Fitting a minibinder to the RecX surface

A surface rich in arginine and lysine, interrupted by acidic and nonpolar side chains, poses a mixed chemical problem: a partner must cover the oily patches without burying unpaired charges. The site considered here belongs to the regulatory protein RecX from Aurantimonadaceae. All structures and binding effects were computed rather than measured.

Target sequence: MRTRSDKPPKPVSREWLMRAAAHYLERYASSSENLRRVLSRKVLKRALARGEDAGDFSALIEEIVARFEELGFLDDEAYAEARTRSLRRKGLSQRMVQAKLGQKGVPEEAVGKALEKDETTEAEAAARYAQRRRLGPWRSRERMARRDKDIAAMMRAGFAYGLARDTIDGDDATNSGDEPITHND

Starting minibinder: DRYEDLKQEIEEIIRFNDRLIERLERWLRKKKDKGSTSDEEEAEILRRLLRRLKKTMRRKYMMLKEVSGESEDDPDTFEEVIRIFFGE

Co-folded model of the target and the binder:
Amino acid sequence: MRTRSDKPPKPVSREWLMRAAAHYLERYASSSENLRRVLSRKVLKRALARGEDAGDFSALIEEIVARFEELGFLDDEAYAEARTRSLRRKGLSQRMVQAKLGQKGVPEEAVGKALEKDETTEAEAAARYAQRRRLGPWRSRERMARRDKDIAAMMRAGFAYGLARDTIDGDDATNSGDEPITHND
Amino acid sequence: DRYEDLKQEIEEIIRFNDRLIERLERWLRKKKDKGSTSDEEEAEILRRLLRRLKKTMRRKYMMLKEVSGESEDDPDTFEEVIRIFFGE
Repeated sequence: MRTRSDKPPKPVSREWLMRAAAHYLERYASSSENLRRVLSRKVLKRALARGEDAGDFSALIEEIVARFEELGFLDDEAYAEARTRSLRRKGLSQRMVQAKLGQKGVPEEAVGKALEKDETTEAEAAARYAQRRRLGPWRSRERMARRDKDIAAMMRAGFAYGLARDTIDGDDATNSGDEPITHND
Repeated sequence: DRYEDLKQEIEEIIRFNDRLIERLERWLRKKKDKGSTSDEEEAEILRRLLRRLKKTMRRKYMMLKEVSGESEDDPDTFEEVIRIFFGE
């Protein structure tokens, strides 16, 4: 079937938006604000194709988002908990988790609650971050020449100076025995 | 490692979607029990959503099974899983 550029688009309607939201949510976990942004883009495209003002549909978009919240399909706290766990396992600092989830529209309070429940310590996250970025003890060459820049990189990622310094100046944490395993080869 | 991180991410997505399916089933059961007549069009949309979520989840469960059984040094499998789970 041809795309809608070859046929007049159907009007913006509650049923169309309900179906669009359902289609998105079957594929993706989402914050309430992110779904609102998705629906707003779809409305903008259709309204422009019909010569209509997309702003006329803002109340309808809010109704659809609120309906999926009421039905339980949107739960920013549950979303924040799952994403926080994933990001912390990857070594993101608490500050970076806050920034990334804020970019996805998650309320600051929900991110804060998720971080309170998270079991990853900041030290564990810092070590994982440095390992994934091959900083400090995980460098294969130029560890001392790059020391100050590596500490700065850790601080830009949201880690406090003392922790960033200790991580970069520390030993390779992947070996818990007496013989370190070097992963930067 | 890369596969272990991916496996854990997939498991989180699956757990989130399982909770969504449970909520939808509870809501549809509760609505049937109350005999509501006000939102039949909405109920039909949500029944279709339930069917599609279950179909999508079967595919996601099957891909998690494949990742769990695959060699960690198989880059084609890794790319396929990324495409399926993250829409790339």

Each design added substitutions to the working design, meaning the best binder so far, and was compared with it.

1. In p.Leu20His + p.Glu41Tyr + p.Leu46Val, the replaced leucines had rested against target Phe73 and Leu71, respectively, while Glu41 had sat near the like-charged target Glu15. Upon these substitutions, the complex was predicted to form less readily, so the starting sequence remained the working design. No reliable binding geometry emerged. Poorer nonpolar packing may have outweighed any relief of repulsion.

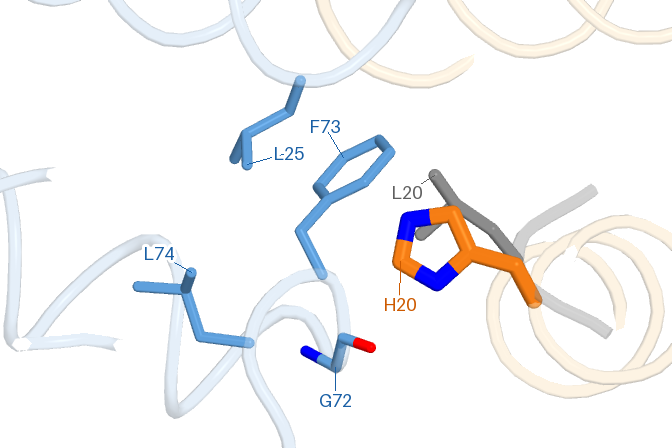
Binder p.Leu20His beside target Leu25, Gly72 and Phe73, with the old side chain gray, the new one orange and target residues blue. Each close-up shows one of several predicted models, with close polar atoms joined by dashes; only those that persist from model to model count as bonds in the text.

2. The design p.Leu20Ala + p.Asp39Ala + p.Glu42Gln altered the leucine against target Phe73, a loop aspartate with no steady partner, and a glutamate that had bridged target Arg14 and Arg67 and touched Met18. This variant was dropped, with weaker predicted binding. Its placement was uncertain, but glutamine cannot form salt bridges, and alanine probably left target Phe73 less covered.

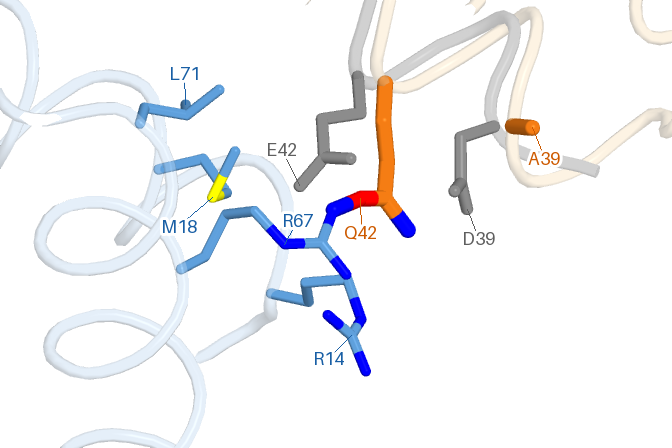
Binder p.Glu42Gln + p.Asp39Ala with target Arg14, Met18, Arg67 and Leu71.

3. Before p.Glu41Asp + p.Ile45Asn, binder Glu41 had neighbored target Glu15, and binder Ile45 had leaned on target Arg19. For this pair, predicted binding suffered, and neither was kept. New contacts could not be assigned. Aspartate preserved the like charge, while asparagine probably suited the arginine's hydrocarbon stem less well.

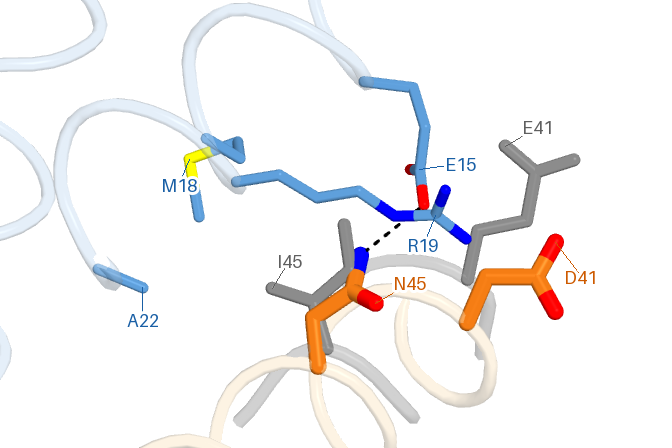
Binder p.Ile45Asn + p.Glu41Asp with target Glu15, Met18, Arg19 and Ala22.

4. The pair p.Glu9Asn + p.Glu41Gln neutralized two binder acids. Glu9 had hydrogen-bonded to target Ser86 and paired with target Lys90, while Glu41 had lain near target Glu15. With these changes, the complex was expected to form less readily, and the working design stood. No dependable arrangement was found; losing negative charge beside a basic patch was a plausible cost.

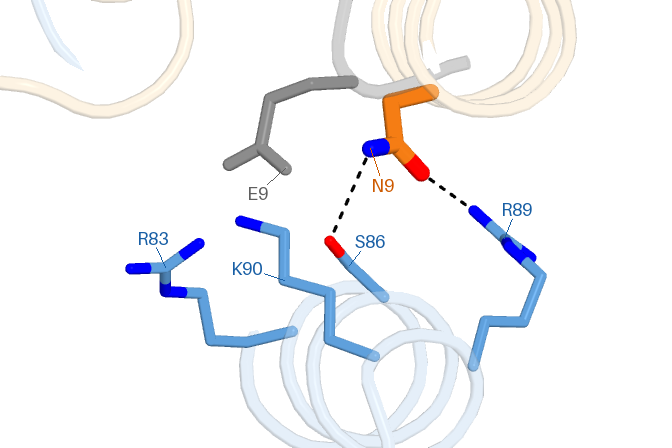
Binder p.Glu9Asn with target Arg83, Ser86, Arg89 and Lys90.

5. Next, p.Glu9Asp + p.Phe16Val + p.Leu46Asn changed the partner of target Ser86 and Lys90, a ring that had grazed target Ala78, and the leucine against target Leu71. The variant was set aside, as it was predicted to bind worse. Its contacts remained unresolved. Because position 9 stayed acidic, the lost ring or the newly polar position 46 seemed the likelier cause.

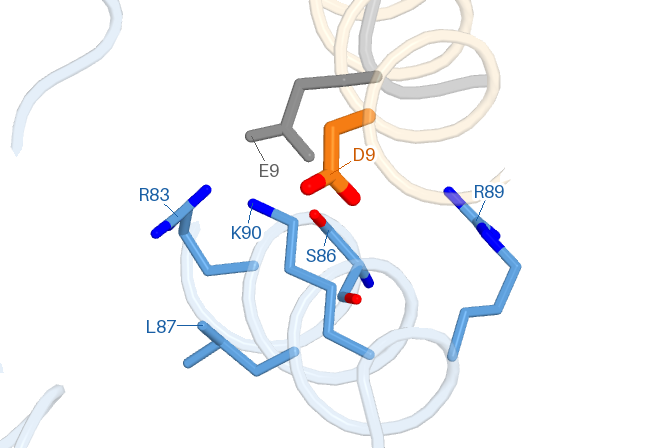
Binder p.Glu9Asp, overlaid on the earlier design's pose, with target Ser86, Arg89 and Lys90.

6. In p.Asp5Ala + p.Ile45Pro + p.Leu53Phe, the aspartate had lacked a steady contact, the isoleucine had met target Arg19, and the leucine had met target Glu26. Here, modelled binding suffered, and nothing was carried forward. The binder could not be placed reliably. Proline may have distorted its second helix, although that substitution was not tested alone.

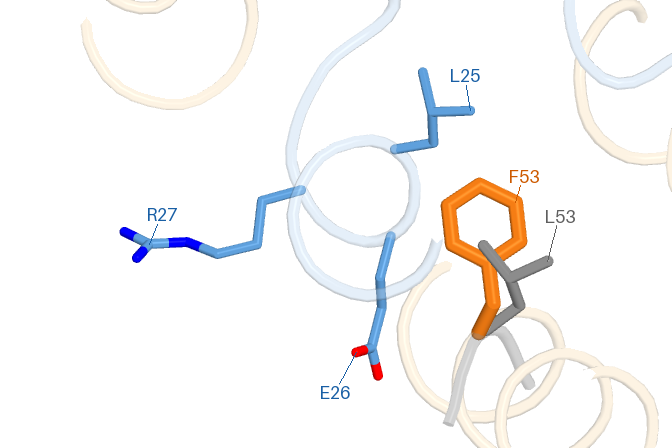
Binder p.Leu53Phe with target Leu25, Glu26 and Arg27.

7. The set p.Asp39Trp + p.Leu46Trp + p.Lys60Asn replaced the unengaged loop aspartate, the leucine on target Leu71, and a lysine that had brushed target Glu26 and Arg27. Upon substitution, the complex was predicted to form less readily, and the set was discarded. No trustworthy structure resulted, but tryptophan may have been too bulky for position 46.

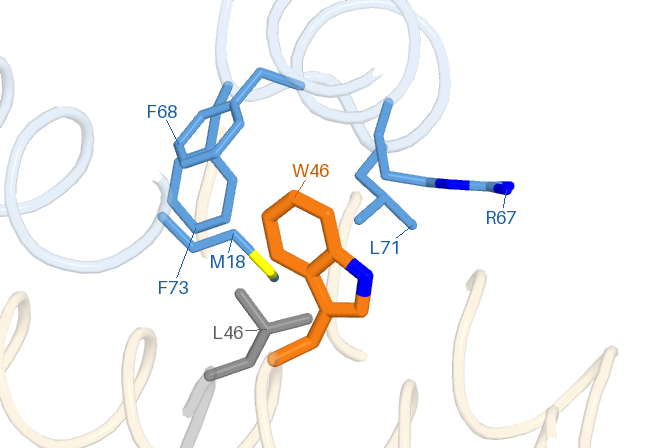
Binder p.Leu46Trp with target Met18, Phe68, Leu71 and Phe73.

8. Before p.Phe16Asn + p.Leu24Ala + p.Lys60Asp, the phenylalanine had skimmed target Ala78, the leucine had covered target Phe73, and the lysine had just reached target Glu26 and Arg27. This variant was dropped for poorer computed binding. Its geometry was unclear. Reduced nonpolar surface or a new acid near target Glu26 could have been responsible.

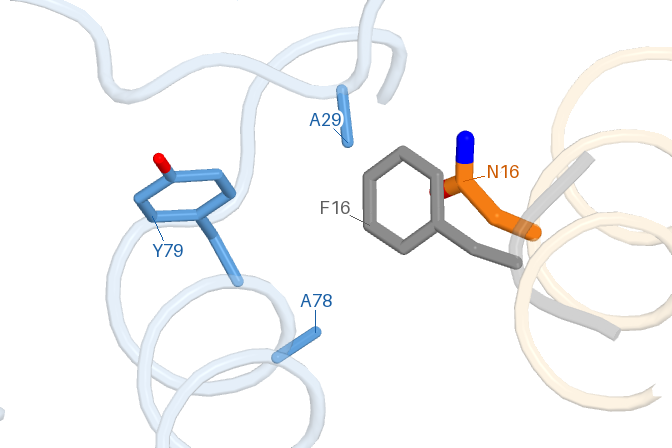
Binder p.Phe16Asn with target Ala29, Ala78 and Tyr79.

9. The design p.Glu12Trp + p.Phe16Val + p.Leu53Phe changed a glutamate salt-bridged to target Arg85, the ring near target Ala78, and the leucine on target Glu26. For this combination, predicted binding suffered, leaving the working design unchanged. No firm contacts could be read, though the loss of the charge pair offered one explanation.

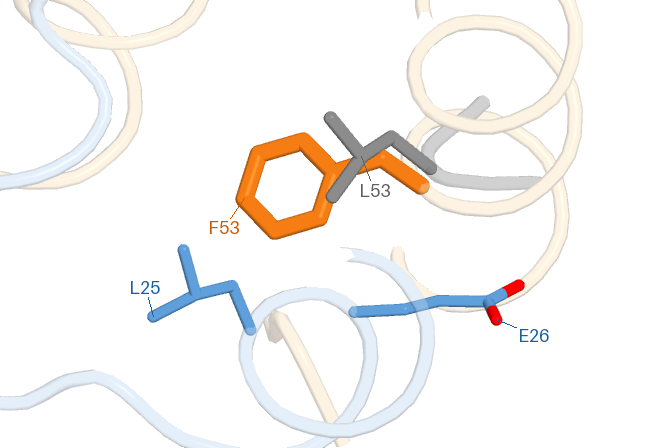
Binder p.Leu53Phe with target Leu25 and Glu26.

10. In p.Asp5Glu + p.Leu53Tyr, the aspartate had held no lasting contact, and the leucine had lain against target Glu26. After both changes, the complex was expected to form less readily, and neither was retained. The bound arrangement was uncertain. Every design with an aromatic residue at position 53 had fared worse, suggesting limited room there.

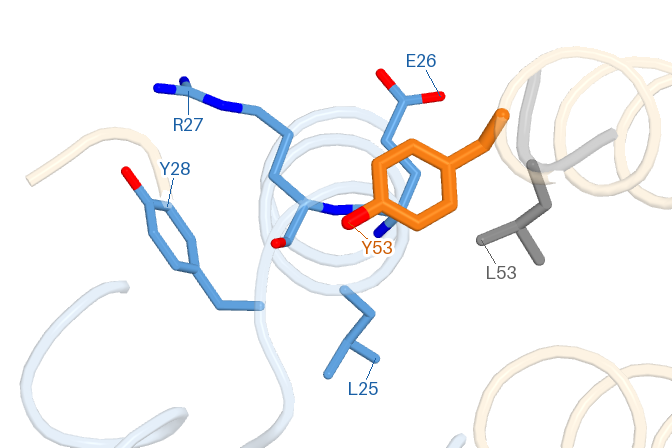
Binder p.Leu53Tyr, overlaid on the earlier design's pose, with target Leu25, Glu26, Arg27 and Tyr28.

11. The set p.Phe16Tyr + p.Leu20Gln + p.Trp27Phe lay along the binder's first helix, where Phe16 had grazed target Ala78, Leu20 had met target Phe73, and Trp27 had met target Leu71. The variant was a keeper: predicted to bind far better, it became the working design. Tyr16 nestled against target Ala29, Ala78 and Tyr79. Gln20 still touched target Phe73 and also hydrogen-bonded to its backbone, while Phe27 reached target Arg67 as well as Leu71. Elsewhere, binder Glu12 and Arg19 gained packing against target Ala82 and Ala78, respectively, and binder Leu24 left target Phe73. Binder Arg48 no longer sat near the like-charged target Arg19, although binder Arg15 approached target Arg85. Fuller packing and a directional hydrogen bond probably helped, but the credit could not be divided.

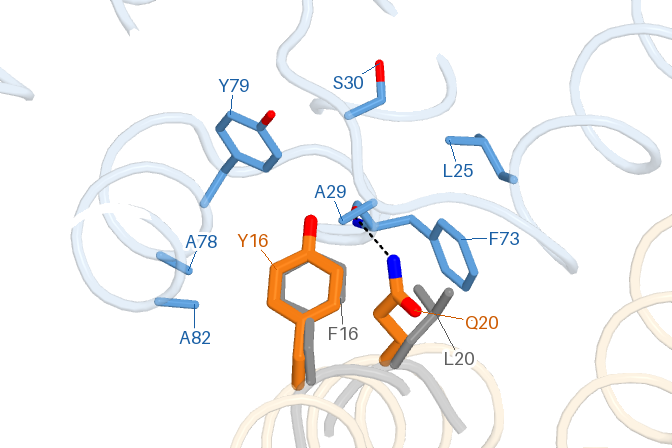
Binder p.Phe16Tyr + p.Leu20Gln with target Ala29, Phe73, Ala78 and Tyr79.

12. Before p.Phe27Trp + p.Glu42Thr + p.Arg52Lys, the phenylalanine had touched target Arg67 and Leu71, the glutamate had bridged target Arg14 and Arg67, and the arginine had paired with target Glu26. On this combination, predicted binding suffered greatly, and it was rejected. Trp27 retained only target Leu71, Thr42 scarcely reached target Met18, and Lys52 had no steady partner. Binder Glu12 and Arg19 also lost their recently gained packing. The missing salt bridges probably outweighed new contacts from binder Asp39 to target Arg67 and binder Glu88 to target Arg83.

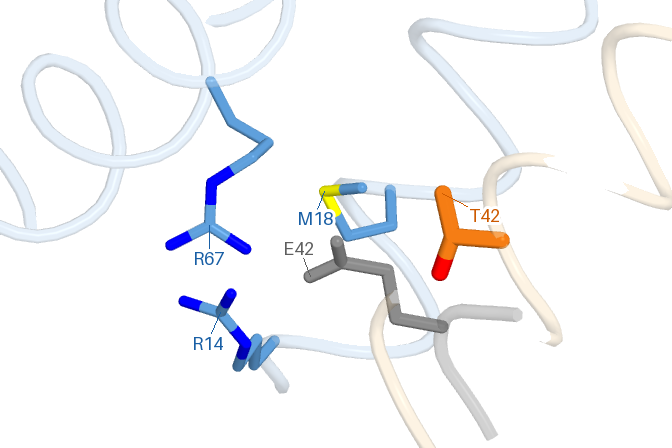
Binder p.Glu42Thr with target Arg14, Met18 and Arg67.

13. In p.Asp39Asn + p.Ile45Leu + p.Glu88Tyr, the aspartate had brushed target Arg14, the isoleucine had rested on target Met18 and Arg19, and the glutamate had paired with target Arg83. Upon these substitutions, the complex was predicted to form far less readily, so none was kept. No convincing placement emerged. Removing acids near arginines, or changing the branching at position 45, may have spoiled the fit.

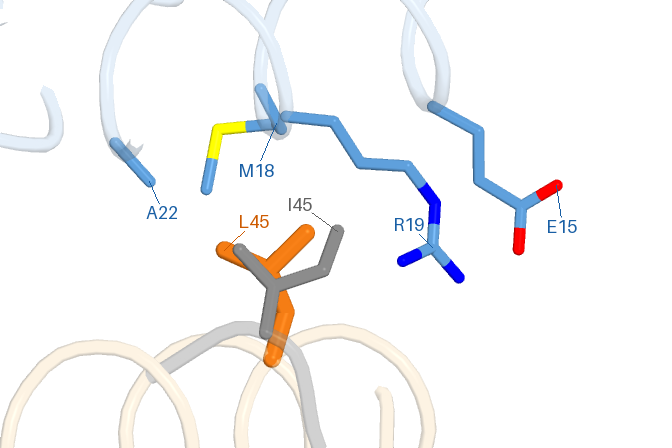
Binder p.Ile45Leu with target Glu15, Met18, Arg19 and Ala22.

14. The pair p.Glu9Asp + p.Glu12Asp shortened two acids. In the working design, Glu9 had engaged target Ser86 and Arg89, while Glu12 had lain against target Ala82 and Arg85 and salt-bridged to Arg85 and Arg89. For this pair, predicted binding improved, giving a new working design. Asp9 kept the same contacts, and Asp12 kept the salt bridges without the packing. Binder Asp5 settled against target Arg89, the backbone of binder Phe86 hydrogen-bonded to target Tyr79, and binder Arg2 neared the like-charged target Arg132. The local contacts did not explain the gain; shorter acids may have sacrificed less flexibility on pairing.

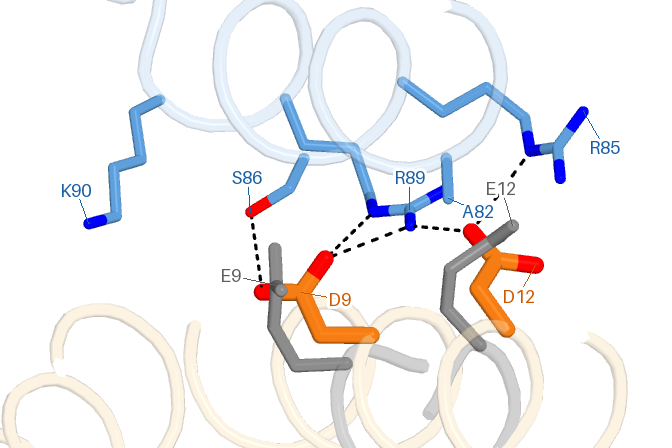
Binder p.Glu12Asp + p.Glu9Asp with target Ala82, Arg85, Ser86 and Arg89.

15. Before p.Asp5Glu + p.Glu41Val, the aspartate had touched target Arg89 and paired with target Arg128, while the glutamate had sat near target Glu15. The variant brought no clear gain or loss in predicted binding and was not adopted. Glu5 paired with target Arg132 instead, and Val41 rested against target Glu15. Binder Leu46 gained contact with target Met18, but binder Arg19 lost its salt bridge to target Asp75. These changes may have roughly cancelled.

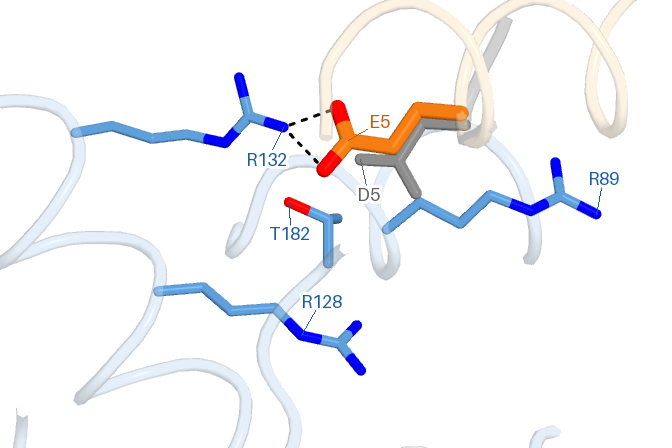
Binder p.Asp5Glu with target Arg89, Arg128 and Arg132.

The best design overall was design 14, which carried p.Glu9Asp + p.Glu12Asp + p.Phe16Tyr + p.Leu20Gln + p.Trp27Phe. Its interface was modelled with confidence, and its predicted binding was far better than that of the start.

Final sequence: DRYEDLKQDIEDIIRYNDRQIERLERFLRKKKDKGSTSDEEEAEILRRLLRRLKKTMRRKYMMLKEVSGESEDDPDTFEEVIRIFFGE

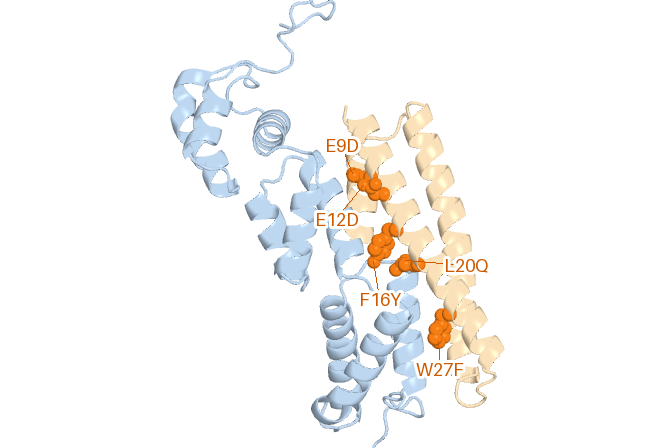
The whole final complex, with the target pale blue, the binder pale orange and side chains that differ from the start as orange spheres.

The predictions favored binder acids facing the target's arginines: aspartates at positions 9 and 12 for the Arg85 and Arg89 patch, Glu42 for Arg14 and Arg67, and Glu88 for Arg83. Binder Arg52 supplied the opposite charge for target Glu26. In the first helix, they favored a combination of Tyr16 against target Ala29, Ala78 and Tyr79, Gln20 bonding to the backbone of target Phe73, and Phe27 against target Arg67 and Leu71. Aliphatic binder residues Ile45, Leu46, Leu49 and Leu53 covered the surface around target Met18, Leu71 and Phe73, while binder Phe85 and Phe86, never varied, packed around target Ala29. Designs that neutralized paired acids, removed the ring at position 16, replaced Ile45 or Leu46, or put an aromatic residue at position 53 were disfavored, although each such change came with other substitutions.